Reading an Arginine-Rich Helical Face: Design Notes on an HPt Domain

One arginine makes a good landmark on this target. It shares a helical surface with phenylalanine, tyrosine and methionine side chains, so a binder that settles here has both a positive charge and a good deal of grease to deal with. The target is an HPt domain-containing protein, and HPt domains are best known for relaying phosphoryl groups in signalling pathways. The binder is a 93-residue helical minibinder.

Every verdict on binding below is a prediction resting on a modelled interface; structures and outcomes alike are computed, not measured.

Target sequence: MKPSGNPGGELDLGRLQSLAEELGSPEPALRFLAKYLAMLPQRVERIVHAVDEHDATETTTAVLSLKISSSMVGAMETEHQCRAIESMIRENHFDDAAHALPALRQTADRCLASRSDLIRAAHTSLSRHRGFFRS

Starting binder: KKKFVEIAIKIIIPKLEKIIKKLKDENNPTIPILKRIQEILKKLGKKNNKKKVIKEMRQIKDFASEGGHSKGFKIVFKLLEFFLFEFDDDDDE

Predicted structure:
């Protein structure tokens, strides 16, 4: 029975596999994922505060940081939401950006609620490909 | 931390050199930024003052955020994000 809550769509493990290949082993990629999830609330709140203050420079920097790290671990919905906010700030549409923030928080909360499952799935996936890294 | 710096030096610096070589004929404005990142990474293995190196790399990241989405810029930002994230997480509270 497939869950309806989007558990498999939270991470694109192919992105994390690509990171592990670039780094030469799975362990640094798994460490980066764990740290990404640990820092996620702080990264989201940085964006929220910057939007609330209408600080375009700070919002752009904070959003780019979350967008790039989300892309690296395969958090595709978070990356998409960051890309949208980045575009809105580039056009000075801070009201639109503010209206996008609840969805970003909700996506981050779902990732955090699934933290143990996400790390376990990533570990399992990268362990299956360990022989690939040895060549 | 020392293992992470070694990985960065072994993997990332050669990638930067390859990209700089590809971009040199285009007078690409990201070349000076990439060369500066190379120099910072080389100095990181020699220097004890991590706070100053991290601060300089953050300033470069802020400067590069204005550079758009060119291939060189994406690589600069990915490297800076990966590197800074590893150094800053000891102070994550």
């Amino acid at each position: 029975m497939k869950p309806s809550g989007n558990p498999g769509g939270e991470l694109d493990l192919g992105r994390l596999q690509s990171l592990a290949e670039e780094l030469g082993s799975p362990e640094p990629a798994l460490r980066f994922l764990a740290k990404y999830l640990a820092m996620l609330p702080q990264r989201v709140e940085r964006i929220v505060h910057a939007v609330d203050e209408h600080d375009a420079t700070e919002t752009t920097t904070a959003v780019l940081s979350l967008k790039i790290s989300s892309s690296m671990v395969g958090a595709m919905e978070t990356e998409h939401q960051c890309r949208a906010i980045e575009s809105m700030i580039r056009e000075n549409h801070f009201d639109d950006a503010a209206h996008a923030l609840p969805a970003l928080r909700q996506t981050a909360d779902r990732c955090l609620a699934s933290r143990s499952d996400l790390i376990r799935a990533a570990h399992t996936s990268l362990s299956r490909h360990r022989g690939f890294f040895r060549s | 931390k020392k293992k992470f710096v070694e990985i960065a030096i072994k993997i990332i610096i050669p990638k930067l050199e390859k990209i700089i070589k590809k971009l040199k004929d285009e007078n690409n404005p990201t070349i000076p930024i990439l060369k500066r990142i190379q120099e910072i990474l080389k100095k990181l293995g020699k220097k004890n003052n991590k706070k100053k190196v991290i601060k300089e790399m953050r300033q470069i990241k802020d400067f590069a955020s204005e550079g758009g989405h060119s291939k060189g810029f994406k690589i600069v930002f990915k490297l800076l994000e990966f590197f800074l994230f590893e150094f800053d997480d000891d102070d994550d509270e």

The landmark is R43 of the target. Around it lie more positive charges (R31, K35, R46), greasy or aromatic side chains (L23, F32, Y36, M39, I68, M72) and small polar ones (T57, T60, T61, S65, S69). Each variant below is compared with the parent, meaning the best design so far.

1. Quick pass on K15M plus F85L: the pair seems to hurt predicted binding. K15 is on the binder's first helix and F85 on its fourth. One mutation swaps a positive charge for a greasy chain, and the other trades an aromatic ring for a smaller aliphatic group. The starting design has no reliably modelled placement on the target, and neither does this variant, so there are no contacts to explain the drop. The parent stays as it was.

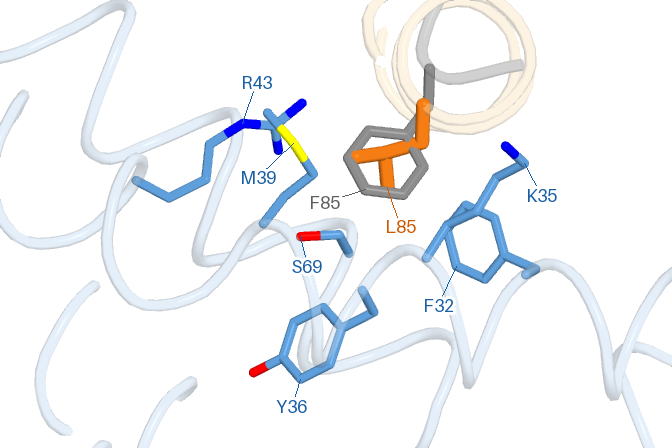
Binder mutation F85L, with the old side chain in gray, the new one in orange and target residues F32, K35, Y36, M39, R43 and S69 in blue. Throughout, dashed lines are the polar contacts of just the one model drawn; a bond that most other predictions lack is treated as absent in the text.

2. Assessed F77N, F82G and D92N together; the binder is predicted to underperform the parent. F77 and F82 sit on helix 4, and D92 is in the tail. The variant loses two aromatic rings, one to a polar amide and one to no side chain at all, along with a negative charge. Losing that much greasy surface is a plausible cause, but neither design has a dependable pose, so the contacts cannot confirm it. The parent is kept.

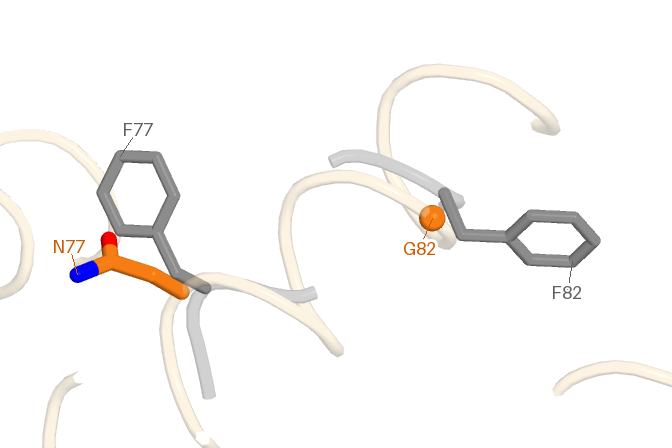
Binder mutations F77N and F82G, with the old binder laid onto the new pose and no target residue close enough to be drawn.

3. Adding D62V and E66Q to the binder should make binding tighter, according to the model. Both positions are on helix 3, and both mutations remove a negative charge. The parent offered no trustworthy contacts here. In the variant, V62 lightly touches the target's T61, and Q66 makes a similarly light contact with T57. Those threonines carry no charge, so uncharged partners probably suit them better than acids do. The two mutations came together and cannot be ranked. Both are carried forward into a new parent.

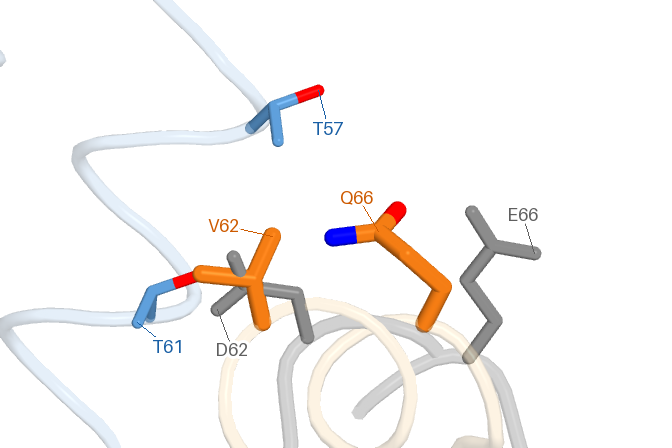
Binder mutations D62V and E66Q beside target residues T57 and T61.

4. F4Q, S65N and E81L together appear to impair binding to the target, and the predicted loss is large. In the parent, the binder's F4 lies against P28 and R31. The binder's S65 hydrogen-bonds to T61 and rests on T60 and T61. E81 forms a salt bridge with R43 and a hydrogen bond with the target's own S65. The variant has no reliable pose, so all of this goes. Leucine cannot answer R43's charge, which may matter, but three mutations at once leave the blame unassigned. The parent stands.

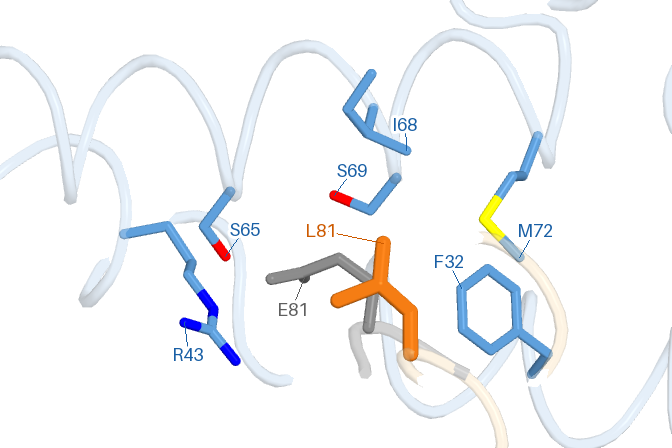
Binder mutation E81L near target residues F32, R43, S65, I68, S69 and M72.

5. Log: I11K and D89N versus the parent -> equivalent, as predicted. On helix 1, I11 rests on the target's L23; the replacement lysine lies against the neighboring G24 instead. In the loop after helix 4, D89 had no lasting contact, while N89 grazes K35. The binder's S65 also lets go of T60. Lysine has a long aliphatic stretch, which may be why it can still lie along the surface here. With no gain to claim, neither mutation is kept.

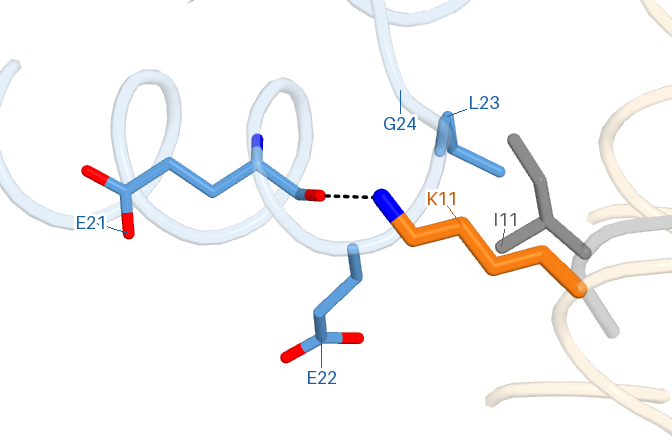
Binder mutation I11K near target residues E21, E22, L23 and G24.

6. Should the binder carry I7N and S65E, its affinity for the target is predicted to fall sharply. I7, on helix 1, only brushes L23 in the parent. The binder's S65 does more, pairing with T61 through a hydrogen bond and resting on T60 as well. In the variant neither position has a dependable contact. Glutamate is larger than serine and brings a charge to a spot lined with uncharged threonines, a likely poor match, though I7N may share the blame. The parent is unchanged.

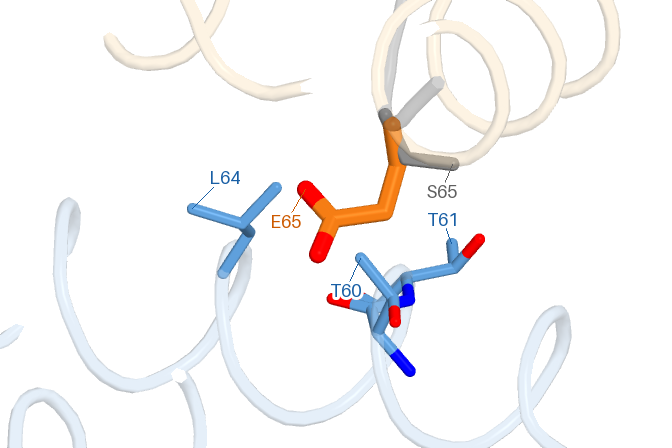
Binder mutation S65E, laid onto the earlier design's pose, near target residues T60, T61 and L64.

7. Quick pass on S65Q with F82L: the combination seems to hurt binding badly in the model. The binder's S65 starts from the same contacts with T60 and T61, and F82 on helix 4 rests on L23. Both sets vanish along with the confident pose. Glutamine is uncharged, so charge alone cannot account for the poor showing of replacements at 65; the extra bulk may matter too. Leucine at 82 stays greasy but gives up the ring. The parent carries on, and the two effects remain tangled.

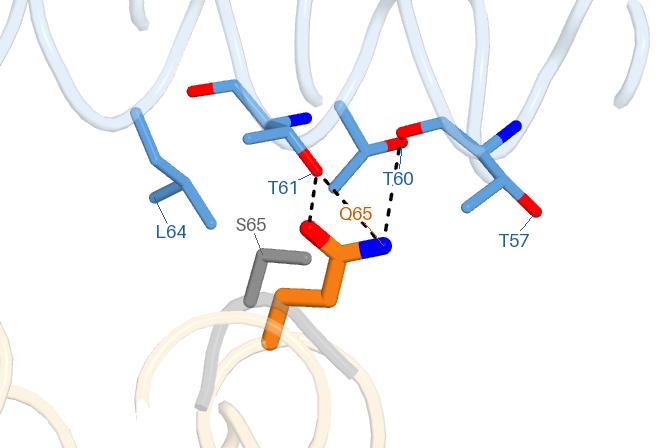
Binder mutation S65Q near target residues T57, T60, T61 and L64.

8. Assessed V62I and F82A; the binder is predicted to fall far short of the parent. V62 makes only a slight contact with T61, and isoleucine is a modest enlargement of the same greasy character. F82A is the more drastic change, replacing the ring that meets L23 with a single methyl group. No reliable pose survives. The lost aromatic surface is the more obvious suspect, but this pairing cannot prove it. Neither mutation is adopted.

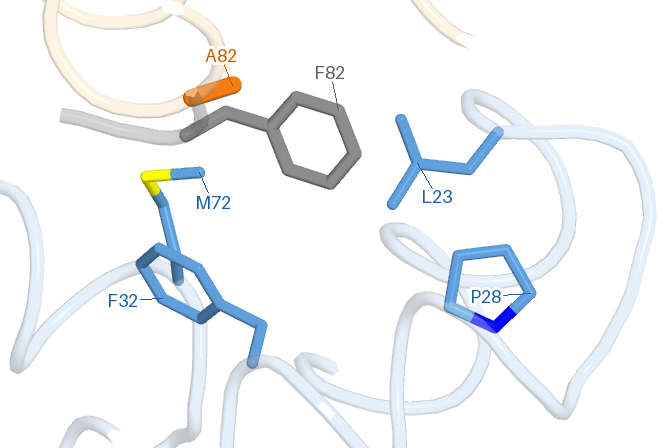
Binder mutation F82A near target residues L23, P28, F32 and M72.

9. Adding F77P and D92V to the binder should make binding weaker, the model suggests. F77 lies against L64, S65 and I68 of the target; P77 keeps only I68. Position 92 has no lasting contact before or after. Elsewhere the binder's S65 trades T60 for L64, E81 picks up M72, and K61 moves out of range of the like charges on R43 and R46. Those shifts do not rescue the prediction. Proline offers less greasy surface than phenylalanine and fits poorly within a helix, a reasonable explanation for the loss. The parent remains.

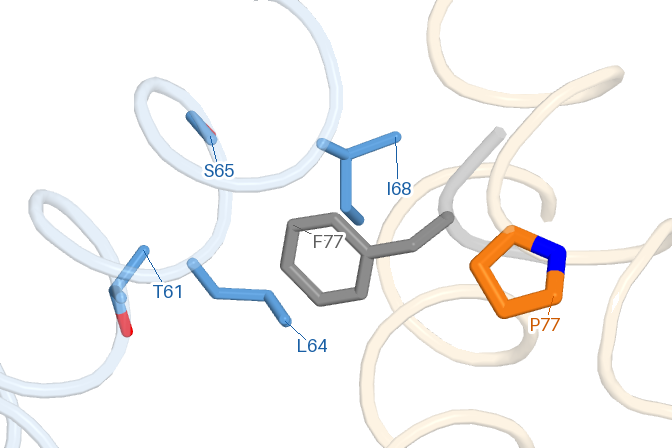
Binder mutation F77P near target residues T61, L64, S65 and I68.

10. K61N and V62Q together appear to impair binding to the target, with a large predicted drop. K61, on helix 3, is an odd case: it sits near R43 and R46, where like charges should repel, yet it also hydrogen-bonds to the target's S65. V62 lightly touches T61. Asparagine would ease the repulsion, but it is shorter, and the variant has no reliable pose in which to see whether any hydrogen bond survives. Losing that bond may cost more than the eased repulsion returns, although V62Q clouds the reading. The parent is retained.

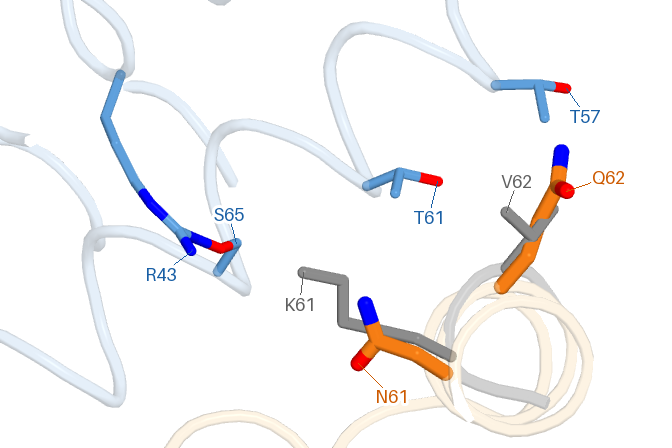
Binder mutations K61N and V62Q near target residues R43, T57, T61 and S65.

11. Log: F82Y and F85L versus the parent -> better, by prediction. Y82 keeps the contact with L23 and adds F32. L85 still covers F32, K35, Y36 and M39 but gives up R43 and S69. Around them, K15's side chain gains a hydrogen bond to the backbone of E22, D88 forms a salt bridge with R43, and D89 rests on M39; the binder's S65 loses T60. Tyrosine retains the aromatic ring that glycine, leucine and alanine lack, which may be why it suits position 82. Both mutations go into the new parent, their separate shares unknown.

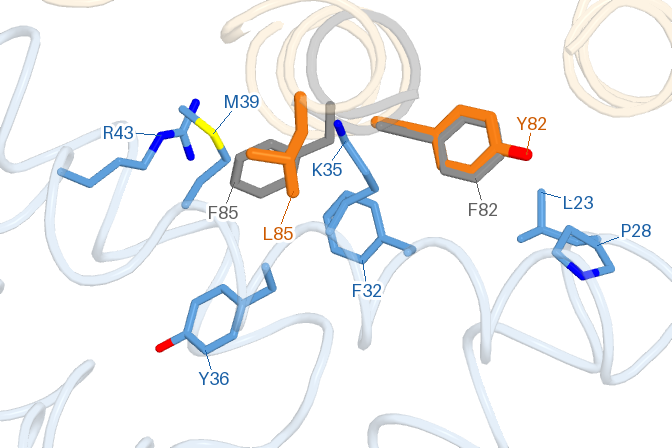
Binder mutations F85L and F82Y near target residues L23, P28, F32, K35, Y36, M39 and R43.

12. Should the binder carry K15D and L85F, its affinity for the target is expected to fall by a wide margin. K15 hydrogen-bonds through its side chain to the backbone of E22, and L85 covers F32, K35, Y36 and M39. Neither contact can be read with confidence in the variant. Aspartate places a negative charge near the acidic E22, a likely source of repulsion. Restoring phenylalanine at 85 came along with it, so its own effect stays hidden. The parent is kept.

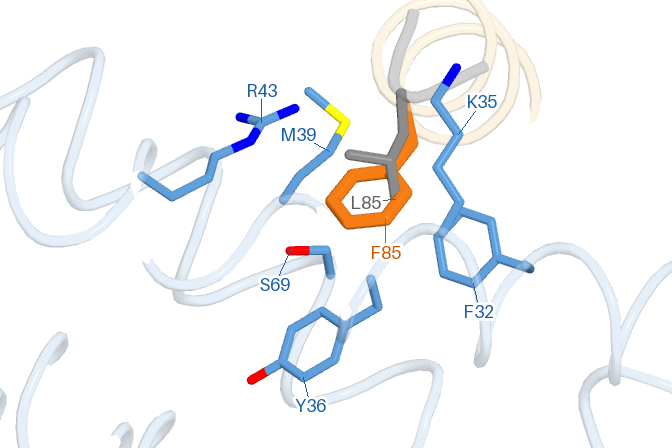
Binder mutation L85F near target residues F32, K35, Y36, M39, R43 and S69.

13. Quick pass on A8V, I75M and E86M: the trio seems binding-neutral in the model. V8 and M75, like the residues they replace, have no lasting contact with the target. E86, on helix 4, forms a salt bridge with R31; M86 lies against R31 and F32 instead. D88's salt bridge with R43 and D89's contact with M39 also disappear. New greasy contact with F32 may offset some of the lost charge pairing. A tie changes nothing, so the parent continues.

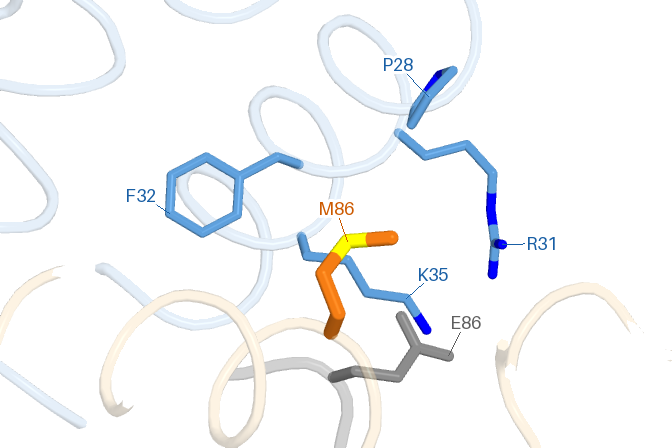
Binder mutation E86M near target residues P28, R31, F32 and K35.

14. Assessed L85F and D89T; the binder is predicted to underperform the parent. F85 touches everything L85 did and also reaches R43 and S69, so the contact list grows at that position. At 89, aspartate's salt bridge with K35 and its contact with M39 both go, and threonine finds nothing steady in their place. The uncompensated loss at 89 may outweigh the extra reach at 85, though the mutations were not separated. The parent holds.

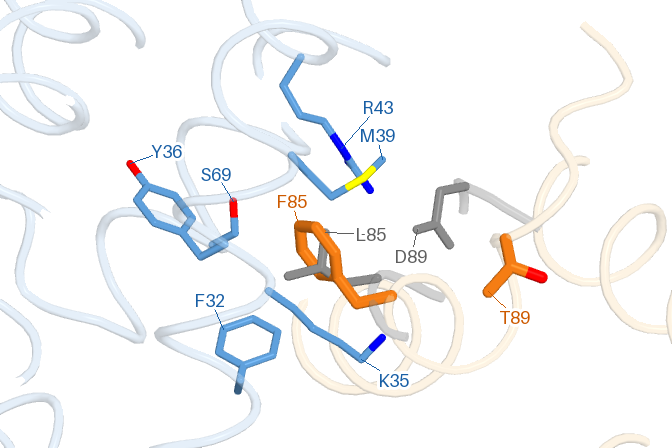
Binder mutations L85F and D89T near target residues F32, K35, Y36, M39, R43 and S69.

15. Adding I40L, K78R and D88E to the binder should make binding tighter, in the model's view. L40, on helix 2, has no lasting target contact, just like I40. R78 repeats what K78 did, a salt bridge with E22 and contact with M72. The visible change is at 88: aspartate paired with R43 alone, while glutamate pairs with R43 and R46 and also rests on M39. Glutamate's longer side chain probably helps it serve both arginines. All three mutations join the new parent, and 88 is the likeliest contributor, not a proven one.

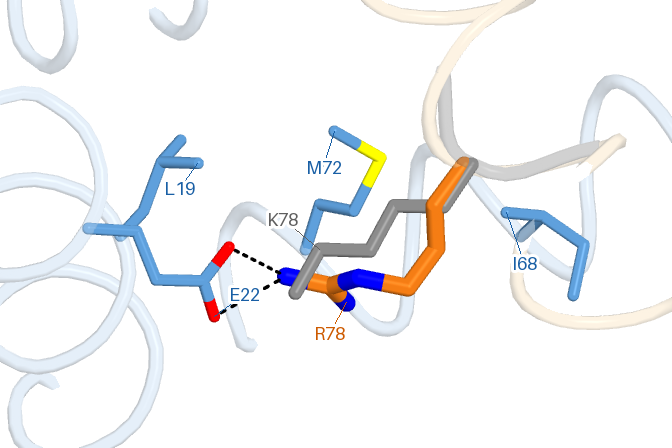
Binder mutation K78R near target residues L19, E22, I68 and M72.

16. R78N and E86D together appear to impair binding to the target, and severely, according to the prediction. R78's salt bridge with E22 and its contact with M72 disappear; N78 touches I68 instead. D86 keeps the salt bridge with R31 but no longer rests against it. F77 gains the target's S65 and E81 gains S69, while I12 loses L23. Asparagine has no charge to offer E22, a sensible reason for trouble, though E86D was changed alongside. The parent is not replaced.

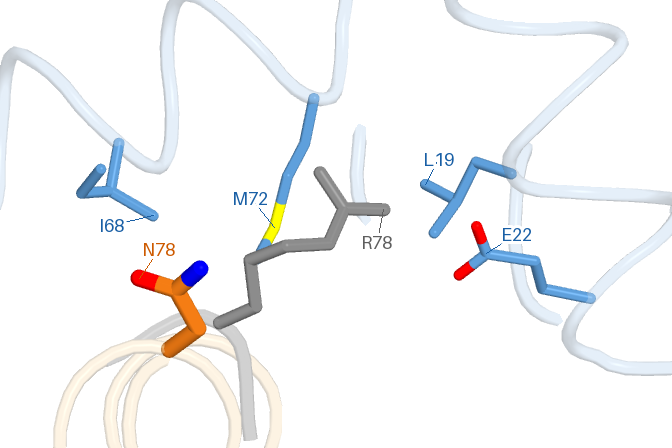
Binder mutation R78N near target residues L19, E22, I68 and M72.

17. Log: E81L and E88G versus the parent -> worse, and by a lot, as modelled. L81 finds greasy contact, resting on S65, I68 and S69 of the target, but loses E81's salt bridge with R43 and hydrogen bond to S65. G88 contacts nothing, ending the salt bridges with R43 and R46. F4 also loses P28, I12 loses L23, and K61 now crowds R46 rather than R43. With both acids gone, R43's charge probably goes unanswered. The parent survives, and the two losses cannot be weighed separately.

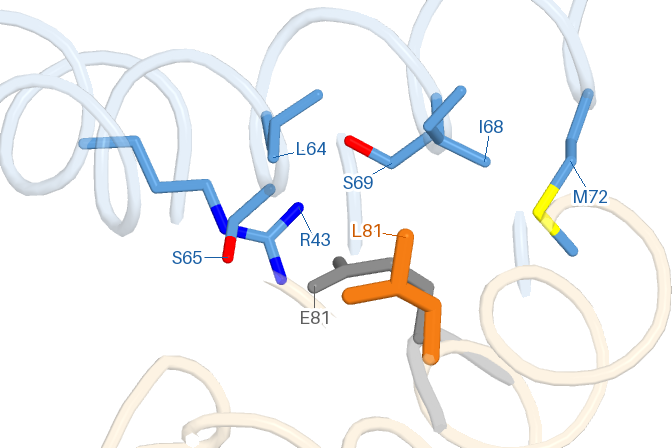
Binder mutation E81L near target residues R43, L64, S65, I68, S69 and M72.

18. Should the binder carry A8V and D89N, its affinity for the target is predicted to rise. V8 still has no lasting contact, and N89 only grazes M39, where D89 rested more firmly. Elsewhere I7 gains P28, F4 loses both P28 and R31, and K61 comes near R46 as well as R43. These shifts do not clearly explain the improvement, and the shares of the two mutations are unknown. Both are carried forward.

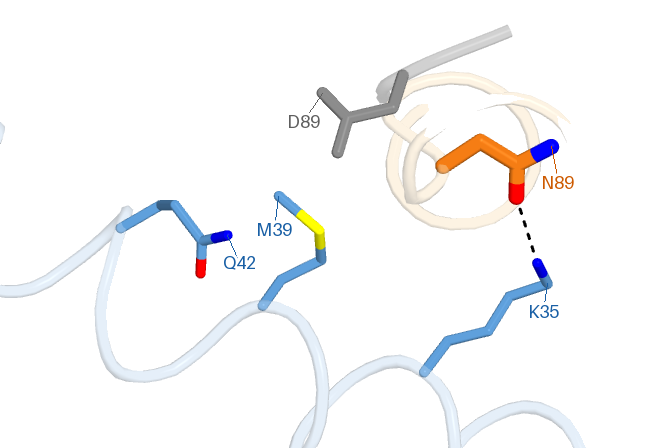
Binder mutation D89N near target residues K35, M39 and Q42.

That variant is the overall best design, predicted to be far better than the starting one, with a confidently modelled interface.

Final binder: KKKFVEIVIKIIIPKLEKIIKKLKDENNPTIPILKRIQELLKKLGKKNNKKKVIKEMRQIKVFASQGGHSKGFKIVFRLLEYFLLEFENDDDE

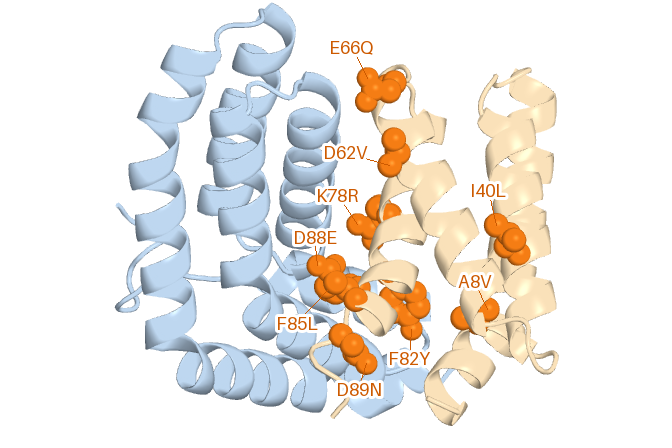
The whole final complex, with the target in pale blue, the binder in pale orange and the side chains that differ from the start shown as orange spheres.

What does this target want from a binder? The predictions favor a fourth helix that does most of the work, mixing charge with grease. Acids belong opposite the arginines. E81 and E88 both pair with R43 in the final model, and each variant that replaced E81 with leucine was predicted to be far worse, though always with other mutations present. At 88, glutamate looks preferable to aspartate, and glycine is best avoided. E86 pairs with R31, but methionine there was tolerated in a neutral trio.

Position 78 calls for a long, positively charged side chain to meet E22. Position 82 favors an aromatic: tyrosine is in the best design, while glycine, leucine and alanine all appeared in losing variants. F77 should stay a large greasy residue against L64 and I68, since proline and asparagine both came with losses. Leucine at 85 covers F32, K35, Y36 and M39, and returning to phenylalanine never helped, although leucine also featured in a losing pair before a clear pose existed.

On helix 3, the binder's S65 should stay small and able to hydrogen-bond to T61; asparagine, glutamate and glutamine each came with a large predicted loss. K61 is worth keeping for its bond to the target's S65, despite the nearby arginines. Uncharged V62 and Q66 suit the threonines.

Helix 1 asks mainly for greasy contact near L23 and P28, from I11 and I7. Position 11 has some freedom, since lysine was tolerated there. K15 is safer left alone, as methionine and aspartate both appeared in losing variants. At 89, asparagine is acceptable and threonine doubtful.

Most of these lessons come from mutations made in groups, so they are leanings, not rules. Testing the key positions one at a time would show which of them hold.